This report concerns the UPF0102 protein EYC71_09115 from Gammaproteobacteria and a nanobody modelled against it, each numbered sequentially along its own chain.

Target sequence: MQVMRSSGSLFENIALAHVKAQGLSLLERNFNCRFGEIDLILREGNVVVFLEVRYRKSQAFGGAMQSIGSHKRERLLKAASLFLQSRPEFARNACRFDVMAIAGSAQQPDINWQRNAFEAC
Starting nanobody sequence: QVQLQESGGGLVQAGGSLRLSCAVSGSSSNAFYMGWYRQAPGKQREFVASILFLGITNYRDSVKGRFTISRDNAKNTVYLQMNSLKPEDTAVYYCNAAHNVIDPDKGAGGYWGQGTQVTVSS

This is the structural model for those sequences.
């Protein structure tokens, strides 16, 4: 879906601008490894934040904040593990997994940012 | 509901060994972070060792080389092999499991076991 990838880059830019406005800084974008990709890796103080950005045309039927499937979650956990392995300066840092759902248009985005989006085990 | 159950604690002479186990029940998935923490009487709970989903480990300096953390994701179980035990290792040992790691020094958050006593006599 090449058109969706172009729209995804647009909404990743919107997500990044939003989190920067909230005081987070970017550590890495589109971190890629053999298990998959993490959209945005950010820092909030001493906390490493792994952020998944999702775009939904509408918030209907629970919106984009509905659960991430178990396969996608496992892939993200593996990718986050590899990121932390590659950055030993963060080995003892707090970390969390967030989901940002973006709906509406790029001009008037409707952003729903769920911190700690994965339930403990 | 998710429950963590530690086992393998006990009384041992200095220089001896123990192997702690922590089984997670009530969950269909493995935690991102599993860790062991300990608390001696009159002291704050302290970090001992942690292991991430893919096996990346961290240790408190005072146990490095003596303790080994491992996990078996098929059994949803984490282990702590404790060798060359010293009286200062005496504590209640707690298992911790979480996806989000809120405070790695005091506990990641998520779920905790009830603890298992380890007593090392001189």

Every structure and every effect described here is computed, taken from a structure prediction model's scoring of the interface, and none has been confirmed by experiment.

The first round makes three changes to the parent sequence: aspartate in place of Ser29, glutamate in place of Leu54 and valine in place of Ile102. In the parent, the binder's Leu54, in CDR2, packs against the target's Phe35, Lys78, Ser81 and Leu82. Ser29, in CDR1, only grazes the target's Arg73 and Cys121, and Ile102, in CDR3, makes slight contact with Ala94. The triple variant ranks far worse, and the parent sequence stands. The model no longer places the binder with confidence, so no new contacts can be read. A likely contributor is the charge of glutamate, which suits Phe35 and Leu82 poorly, but the three changes cannot be separated.

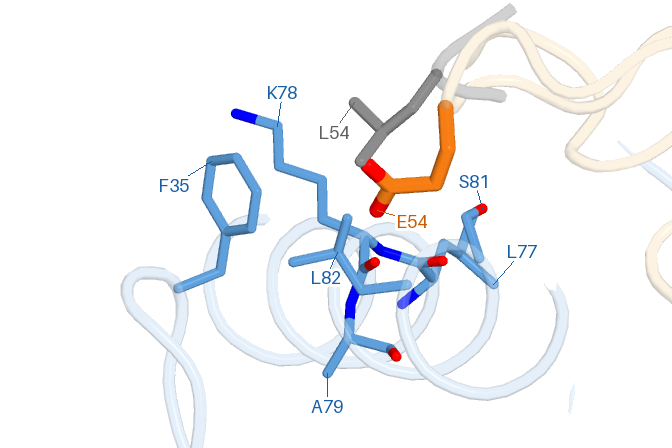
Glutamate (orange) in place of the binder's Leu54 (gray), laid onto the parent's pose, with target residues including Phe35, Lys78, Ser81 and Leu82 in blue. These views use one predicted model apiece and draw its polar contacts as dashes; some don't hold up in repeat predictions, and the text doesn't count them.

The second round makes one change, leucine in place of Ile56. This CDR2 residue packs on the target's Ser81 and Gln85. The variant ranks better and becomes the new parent sequence. Leu56 keeps Gln85, gives up Ser81 and reaches Leu84. Nearby, the backbone of the binder's Leu54 now hydrogen-bonds to Ser81, and Asn58 packs on Ala91. The predicted gain probably reflects the added contact between two nonpolar side chains, Leu56 and the target's Leu84, along with these neighboring contacts.

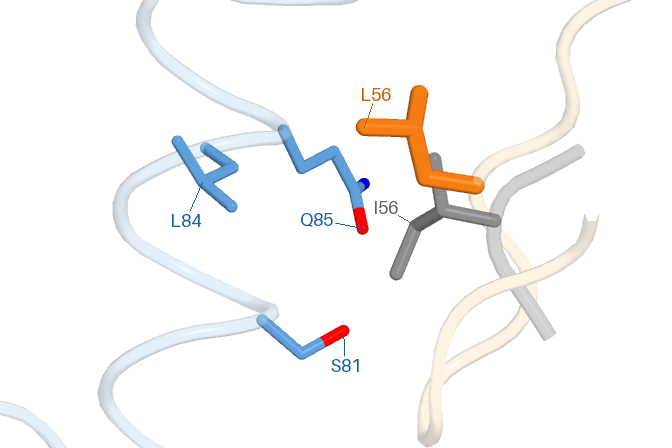
Leucine in place of the binder's Ile56, with the target's Ser81, Leu84 and Gln85.

The third round changes CDR3 at three positions: valine in place of Ala98, leucine in place of Asn100 and threonine in place of Tyr111. Ala98 has no steady contact with the target. Asn100 packs on Arg96 and Asn116, and its side chain hydrogen-bonds to the backbone of Phe97. Tyr111 packs on Ala120 and Cys121. Predicted affinity falls sharply, so none of the three is kept, and the model gives no dependable placement from which to read contacts. Leucine cannot replace the hydrogen bond made by Asn100, which may account for part of the loss, though the round does not isolate it.

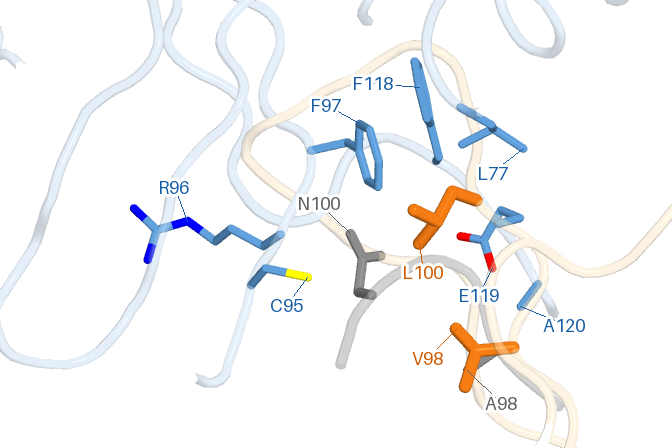
Leucine in place of the binder's Asn100 and valine in place of Ala98, laid onto the parent's pose, with target residues including Arg96, Phe97 and Phe118.

The fourth round combines leucine in place of Phe53, methionine in place of Leu56 and isoleucine in place of Val101. Phe53, in CDR2, packs on the target's Glu74, Leu77 and Lys78. Leu56 packs on Leu84 and Gln85. Val101, in CDR3, packs on Cys95 and pairs with it backbone to backbone. Together the changes rank better, and all three are carried forward in the new parent sequence. Leu53 keeps Leu77 and Lys78 but leaves Glu74; Met56 holds its two contacts and adds Ala91; Ile101 keeps its pairing and adds Ala94. The longer side chains at 56 and 101 plausibly cover more nonpolar surface, but the gain belongs to the set.

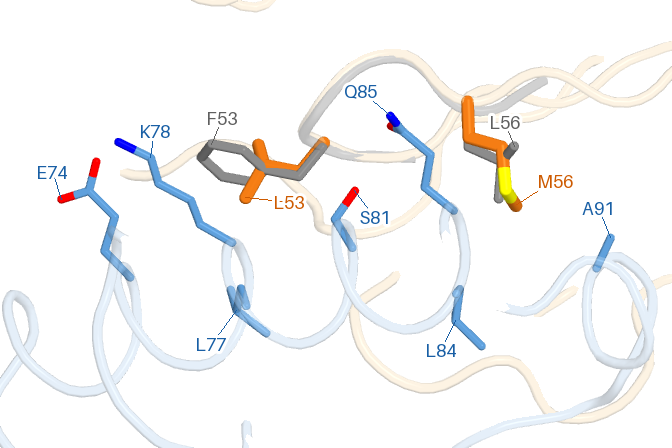
Leucine in place of the binder's Phe53 and methionine in place of Leu56, with target residues including Glu74, Leu77, Lys78, Leu84 and Ala91.

The fifth round puts valine in place of Ile101, which packs on the target's Ala94 and Cys95 and shares a backbone-to-backbone hydrogen bond with Cys95. The variant ranks about level with the parent sequence, which is retained. Val101 loses the contact with Ala94 but keeps both the packing and the backbone pairing at Cys95. The preserved pairing may be why the smaller side chain costs so little.

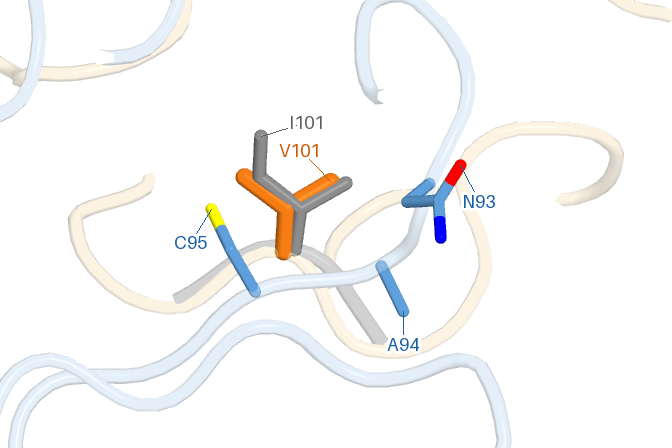
Valine in place of the binder's Ile101, with the target's Asn93, Ala94 and Cys95.

The sixth round makes three changes: valine in place of Ala31, methionine in place of His99 and tryptophan in place of Ile101. Ala31, in CDR1, lightly touches the target's Cys121. His99, in CDR3, packs on Leu77, Phe118, Ala120 and Cys121, while Ile101 sits against Ala94 and Cys95 as before. The result ranks far worse, and the parent sequence is unchanged. The predicted placement is too uncertain to show what the new side chains do. Tryptophan's bulk may be hard to fit where isoleucine sits, but the loss of His99 is an equally open explanation.

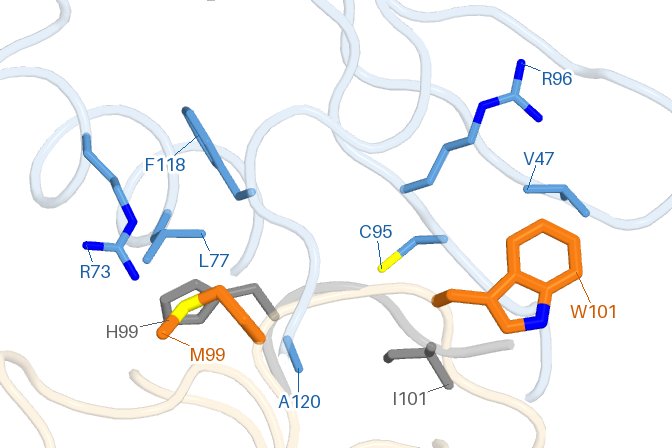
Methionine in place of the binder's His99 and tryptophan in place of Ile101, with target residues including Leu77, Cys95, Phe118 and Ala120.

The seventh round brings leucine in place of Ile101, alanine in place of Pro104 and leucine in place of Asp105. Ile101 contacts the target's Ala94 and Cys95, Pro104 packs on Arg92 and Ala94, and Asp105 forms a salt bridge with Arg92. There is a large predicted loss, and the parent sequence stays in place. No reliable pose emerges. Leucine carries no charge with which to answer Arg92, so the missing salt bridge is a reasonable suspect among the three changes.

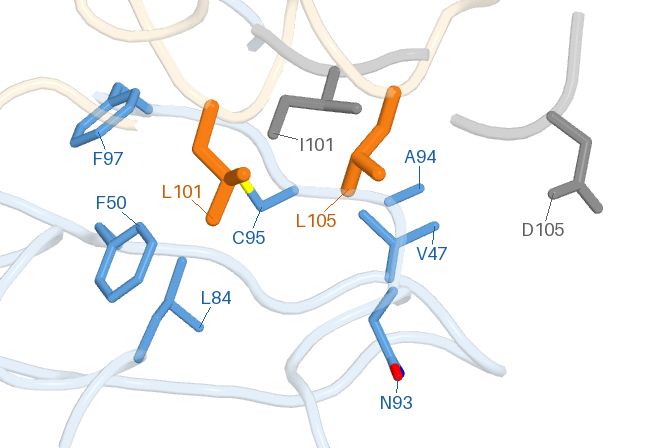
Leucine in place of the binder's Ile101 and leucine in place of Asp105, laid onto the parent's pose, with target residues including Ala94 and Cys95.

The eighth round tests phenylalanine in place of Leu54. This leucine packs on the target's Phe35, Lys78, Ser81 and Leu82, and its backbone hydrogen-bonds to Ser81. The variant ranks worse, and the leucine remains. Phe54 touches the same four residues, but the backbone hydrogen bond disappears. The bulkier ring may fit only at the expense of that bond.

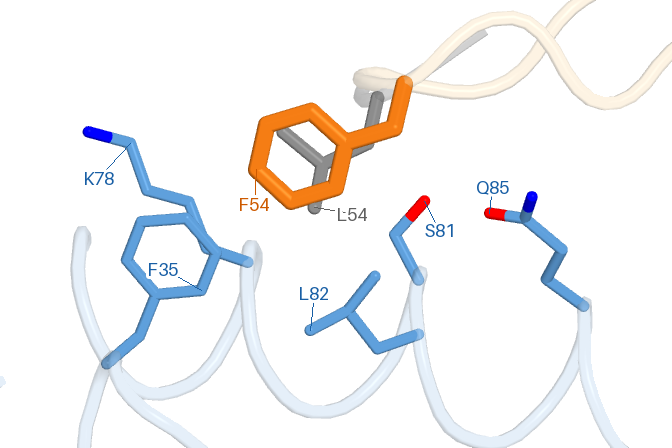
Phenylalanine in place of the binder's Leu54, with target residues including Phe35, Lys78, Ser81 and Leu82.

The ninth round combines phenylalanine in place of Leu53, aspartate in place of His99 and proline in place of Asn100. Leu53 packs on the target's Leu77 and Lys78; His99 packs on Leu77, Phe118, Ala120 and Cys121. Asn100 packs on Arg96 and Asn116, with side-chain hydrogen bonds to the backbone of Phe97 and Phe118. Predicted affinity drops a long way, and the changes are dropped too. The model settles on no trustworthy arrangement. Proline's side chain cannot make the hydrogen bonds of asparagine, which may matter here, although three positions change at once.

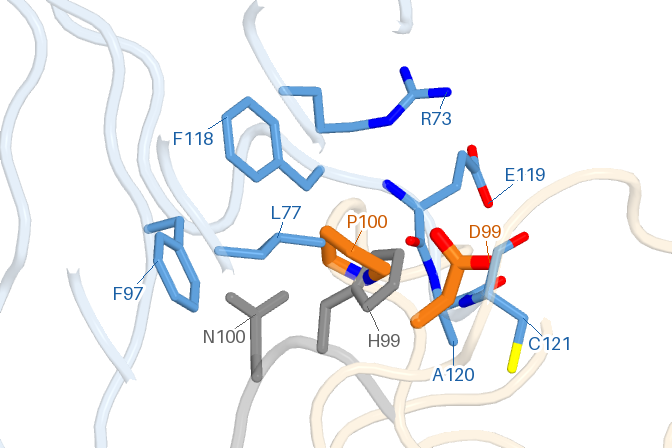
Proline in place of the binder's Asn100 and aspartate in place of His99, laid onto the parent's pose, with target residues including Leu77, Phe97, Phe118 and Ala120.

The tenth round changes one residue, with aspartate in place of Leu53, which packs on the target's Leu77 and Lys78. It ranks far worse, and Leu53 is kept. Asp53 hydrogen-bonds to Ser81 but no longer packs on Leu77 or Lys78. Elsewhere, Leu54 loses its backbone hydrogen bond to Ser81 and His99 loses Cys121, while Tyr111 gains a hydrogen bond to the backbone of Ala120. A small charged side chain probably makes a poor substitute for leucine beside Leu77, and the new hydrogen bonds do not compensate in the prediction.

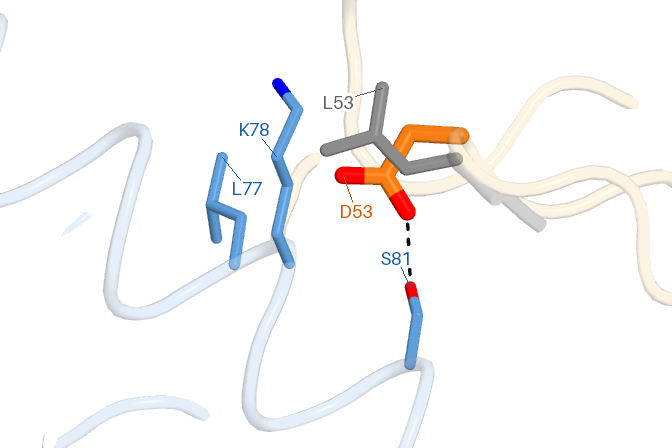
Aspartate in place of the binder's Leu53, with the target's Leu77, Lys78 and Ser81.

The eleventh round places glycine in place of Ser27, a CDR1 residue whose side chain hydrogen-bonds to the backbone of the target's Cys121. This single change brings a large predicted loss, and the serine stays. The model finds no confident placement for the variant. Glycine has no side chain to make the bond, which offers a partial reason, though the contacts alone do not explain so large an effect.

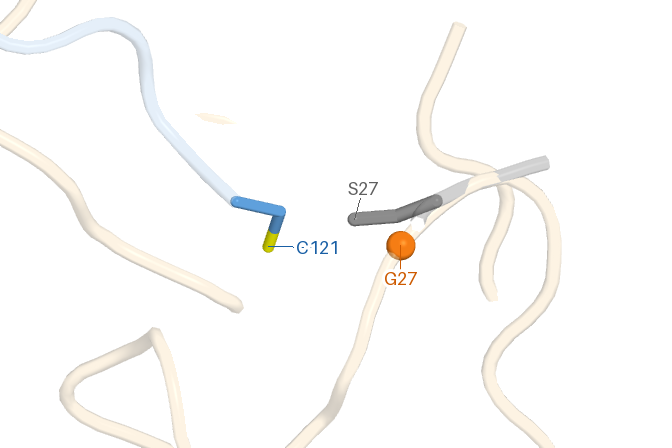
Glycine in place of the binder's Ser27, laid onto the parent's pose, with the target's Cys121.

The twelfth round has isoleucine in place of Leu53, glycine in place of Asn100 and phenylalanine in place of Ile101. Leu53 packs on the target's Leu77 and Lys78, Asn100 bonds to the backbone of Phe97 and Phe118, and Ile101 pairs with Cys95. The variant ranks far worse, leaving the parent sequence as it was. Ile53 keeps only Lys78, and Gly100 makes only slight contacts. Phe101 shifts to Ala94 and Arg96, with a backbone hydrogen bond to Glu119, while the neighboring Ile102 takes over the pairing with Cys95. Losing the side-chain hydrogen bonds of Asn100 is one likely cost within this rearrangement.

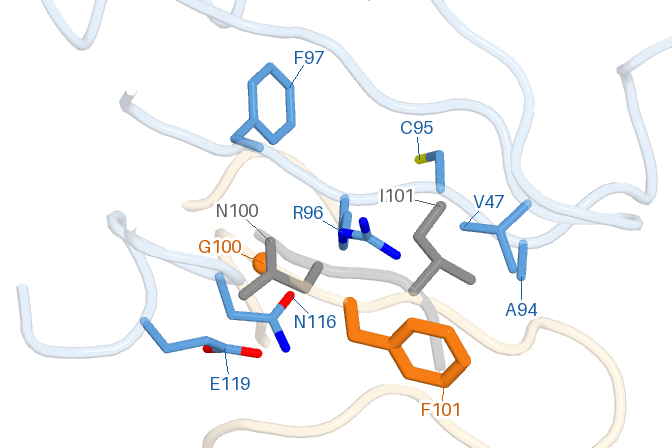
Glycine in place of the binder's Asn100 and phenylalanine in place of Ile101, with target residues including Cys95, Arg96, Phe97 and Glu119.

The thirteenth round puts phenylalanine in place of Leu53, tyrosine in place of His99 and glycine in place of Asp105. The old residues pack on the target's Leu77 and Lys78 (Leu53), pack on Leu77, Phe118, Ala120 and Cys121 (His99), and form a salt bridge with Arg92 (Asp105). Predicted affinity falls heavily, and nothing is carried forward. Phe53 holds the same two contacts as leucine. Tyr99 keeps Phe118 and Ala120 but trades Leu77 and Cys121 for Arg73 and Glu119, and Gly105 has no steady contact. The lost charge pairing with Arg92 is a plausible factor, not an isolated one.

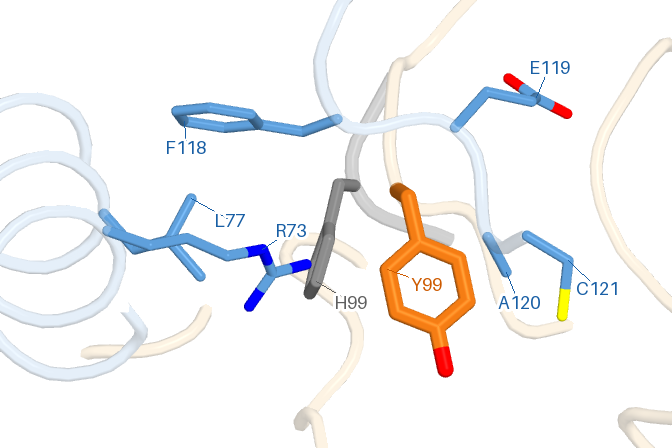
Tyrosine in place of the binder's His99, with target residues including Arg73, Leu77, Phe118, Glu119 and Ala120.

The fourteenth round joins arginine in place of Ser50, methionine in place of Leu52 and asparagine in place of Asp105. Ser50 lightly touches the target's Arg92, Leu52 packs on Leu84, and Asp105 pairs with Arg92. The trio ranks far worse, so the parent sequence holds. Met52 still packs on Leu84, but Arg50 and Asn105 find no steady partner. Asn58 loses its hydrogen bond to the backbone of Ala91 and its packing on Arg92; His99 loses Cys121. Tyr33 gains Cys95, and the backbone of Tyr59 gains a hydrogen bond to Arg92. Near that arginine, adding a positive charge and removing a negative one is probably unfavorable.

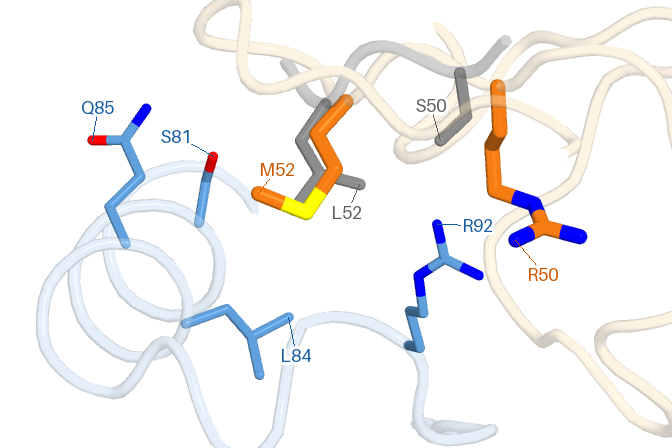
Methionine in place of the binder's Leu52 and arginine in place of Ser50, with the target's Ser81, Leu84, Gln85 and Arg92.

The fifteenth round combines lysine in place of Leu53, valine in place of Ile101 and leucine in place of Ile102. Leu53 packs on the target's Leu77 and Lys78, Ile101 on Ala94 and Cys95, and Ile102 only brushes Ala94. A large predicted loss follows, and the parent sequence is kept. Lys53 leaves its old partners for a slight contact with Cys121, Val101 keeps its pairing with Cys95, and Leu102 touches Ala94 as lightly as before. His99 gains a backbone-to-backbone hydrogen bond with Ala120. Since valine at 101 is nearly neutral alone, suspicion falls on the other two changes, perhaps chiefly the positive charge brought near Lys78.

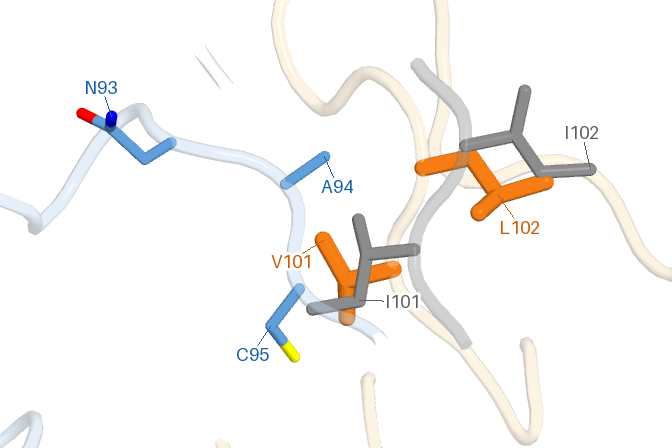
Valine in place of the binder's Ile101 and leucine in place of Ile102, with the target's Asn93, Ala94 and Cys95.

The sixteenth round tests glutamate in place of Tyr111, which packs on the target's Cys121 near the end of CDR3. The variant ranks essentially even with the parent sequence, which is not replaced. Glu111 makes only a slight contact with Ala120. The small effect suggests that the tyrosine's packing contributes little to the predicted interface.

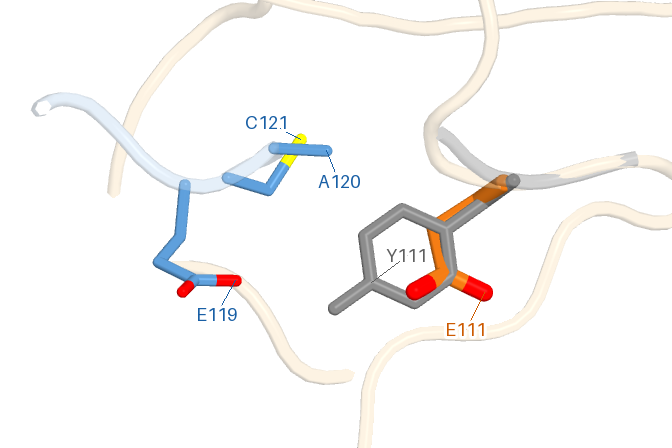
Glutamate in place of the binder's Tyr111, with the target's Glu119, Ala120 and Cys121.

The best design overall is therefore the parent sequence set in the fourth round. It differs from the starting nanobody by leucine in place of Phe53, methionine in place of Ile56 and isoleucine in place of Val101, and it ranks better than the start, with a confidently predicted interface.

Best design sequence: QVQLQESGGGLVQAGGSLRLSCAVSGSSSNAFYMGWYRQAPGKQREFVASILLLGMTNYRDSVKGRFTISRDNAKNTVYLQMNSLKPEDTAVYYCNAAHNIIDPDKGAGGYWGQGTQVTVSS

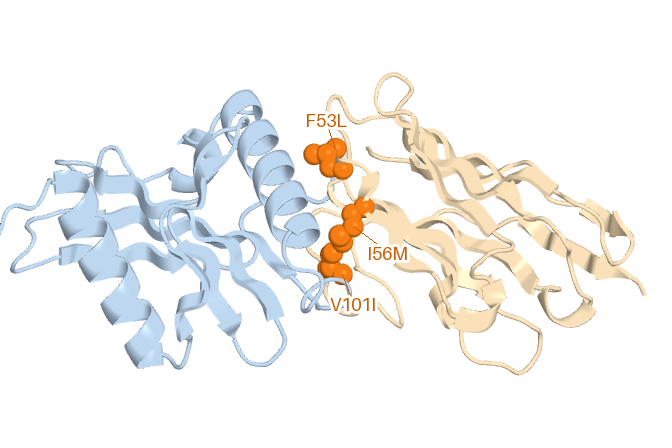
The whole complex of the best design, with the target in pale blue, the binder in pale orange and the side chains that differ from the start as orange spheres.

The predictions favor a binder that sets a nonpolar CDR2 against the target's helical surface. Leucine serves well at 54, where phenylalanine alone ranks worse. Leucine also suits 53, beside the target's Leu77 and Lys78, where aspartate alone is strongly disfavored and lysine appears only in a losing combination. At 56, leucine improves on isoleucine by itself, and methionine belongs to the best set. Phe32, never varied, packs broadly on Leu77, Leu84, Phe97 and their neighbors, so an aromatic residue there looks worth keeping.

Around this patch, polar residues answer specific groups on the target. Ser27 is the clearest case, since its loss alone is very costly in the prediction. Asn100 should probably keep a side chain able to hydrogen-bond to the backbone of Phe97 and Phe118; leucine, proline and glycine all fall in losing combinations. A negative charge at 105 is likewise favored opposite the target's Arg92, although its replacements were never tested alone. His99 deserves similar caution, for the same reason.

Not every contact needs protecting. Valine and isoleucine are nearly interchangeable at 101, where the backbone pairing with Cys95 survives either way, while larger aromatic residues appear only in losing sets. Position 111 tolerates glutamate as well as tyrosine. What the predictions advise against is charge within the nonpolar CDR2 contacts, added positive charge near Arg92, and the removal of side chains that hydrogen-bond to the target's backbone.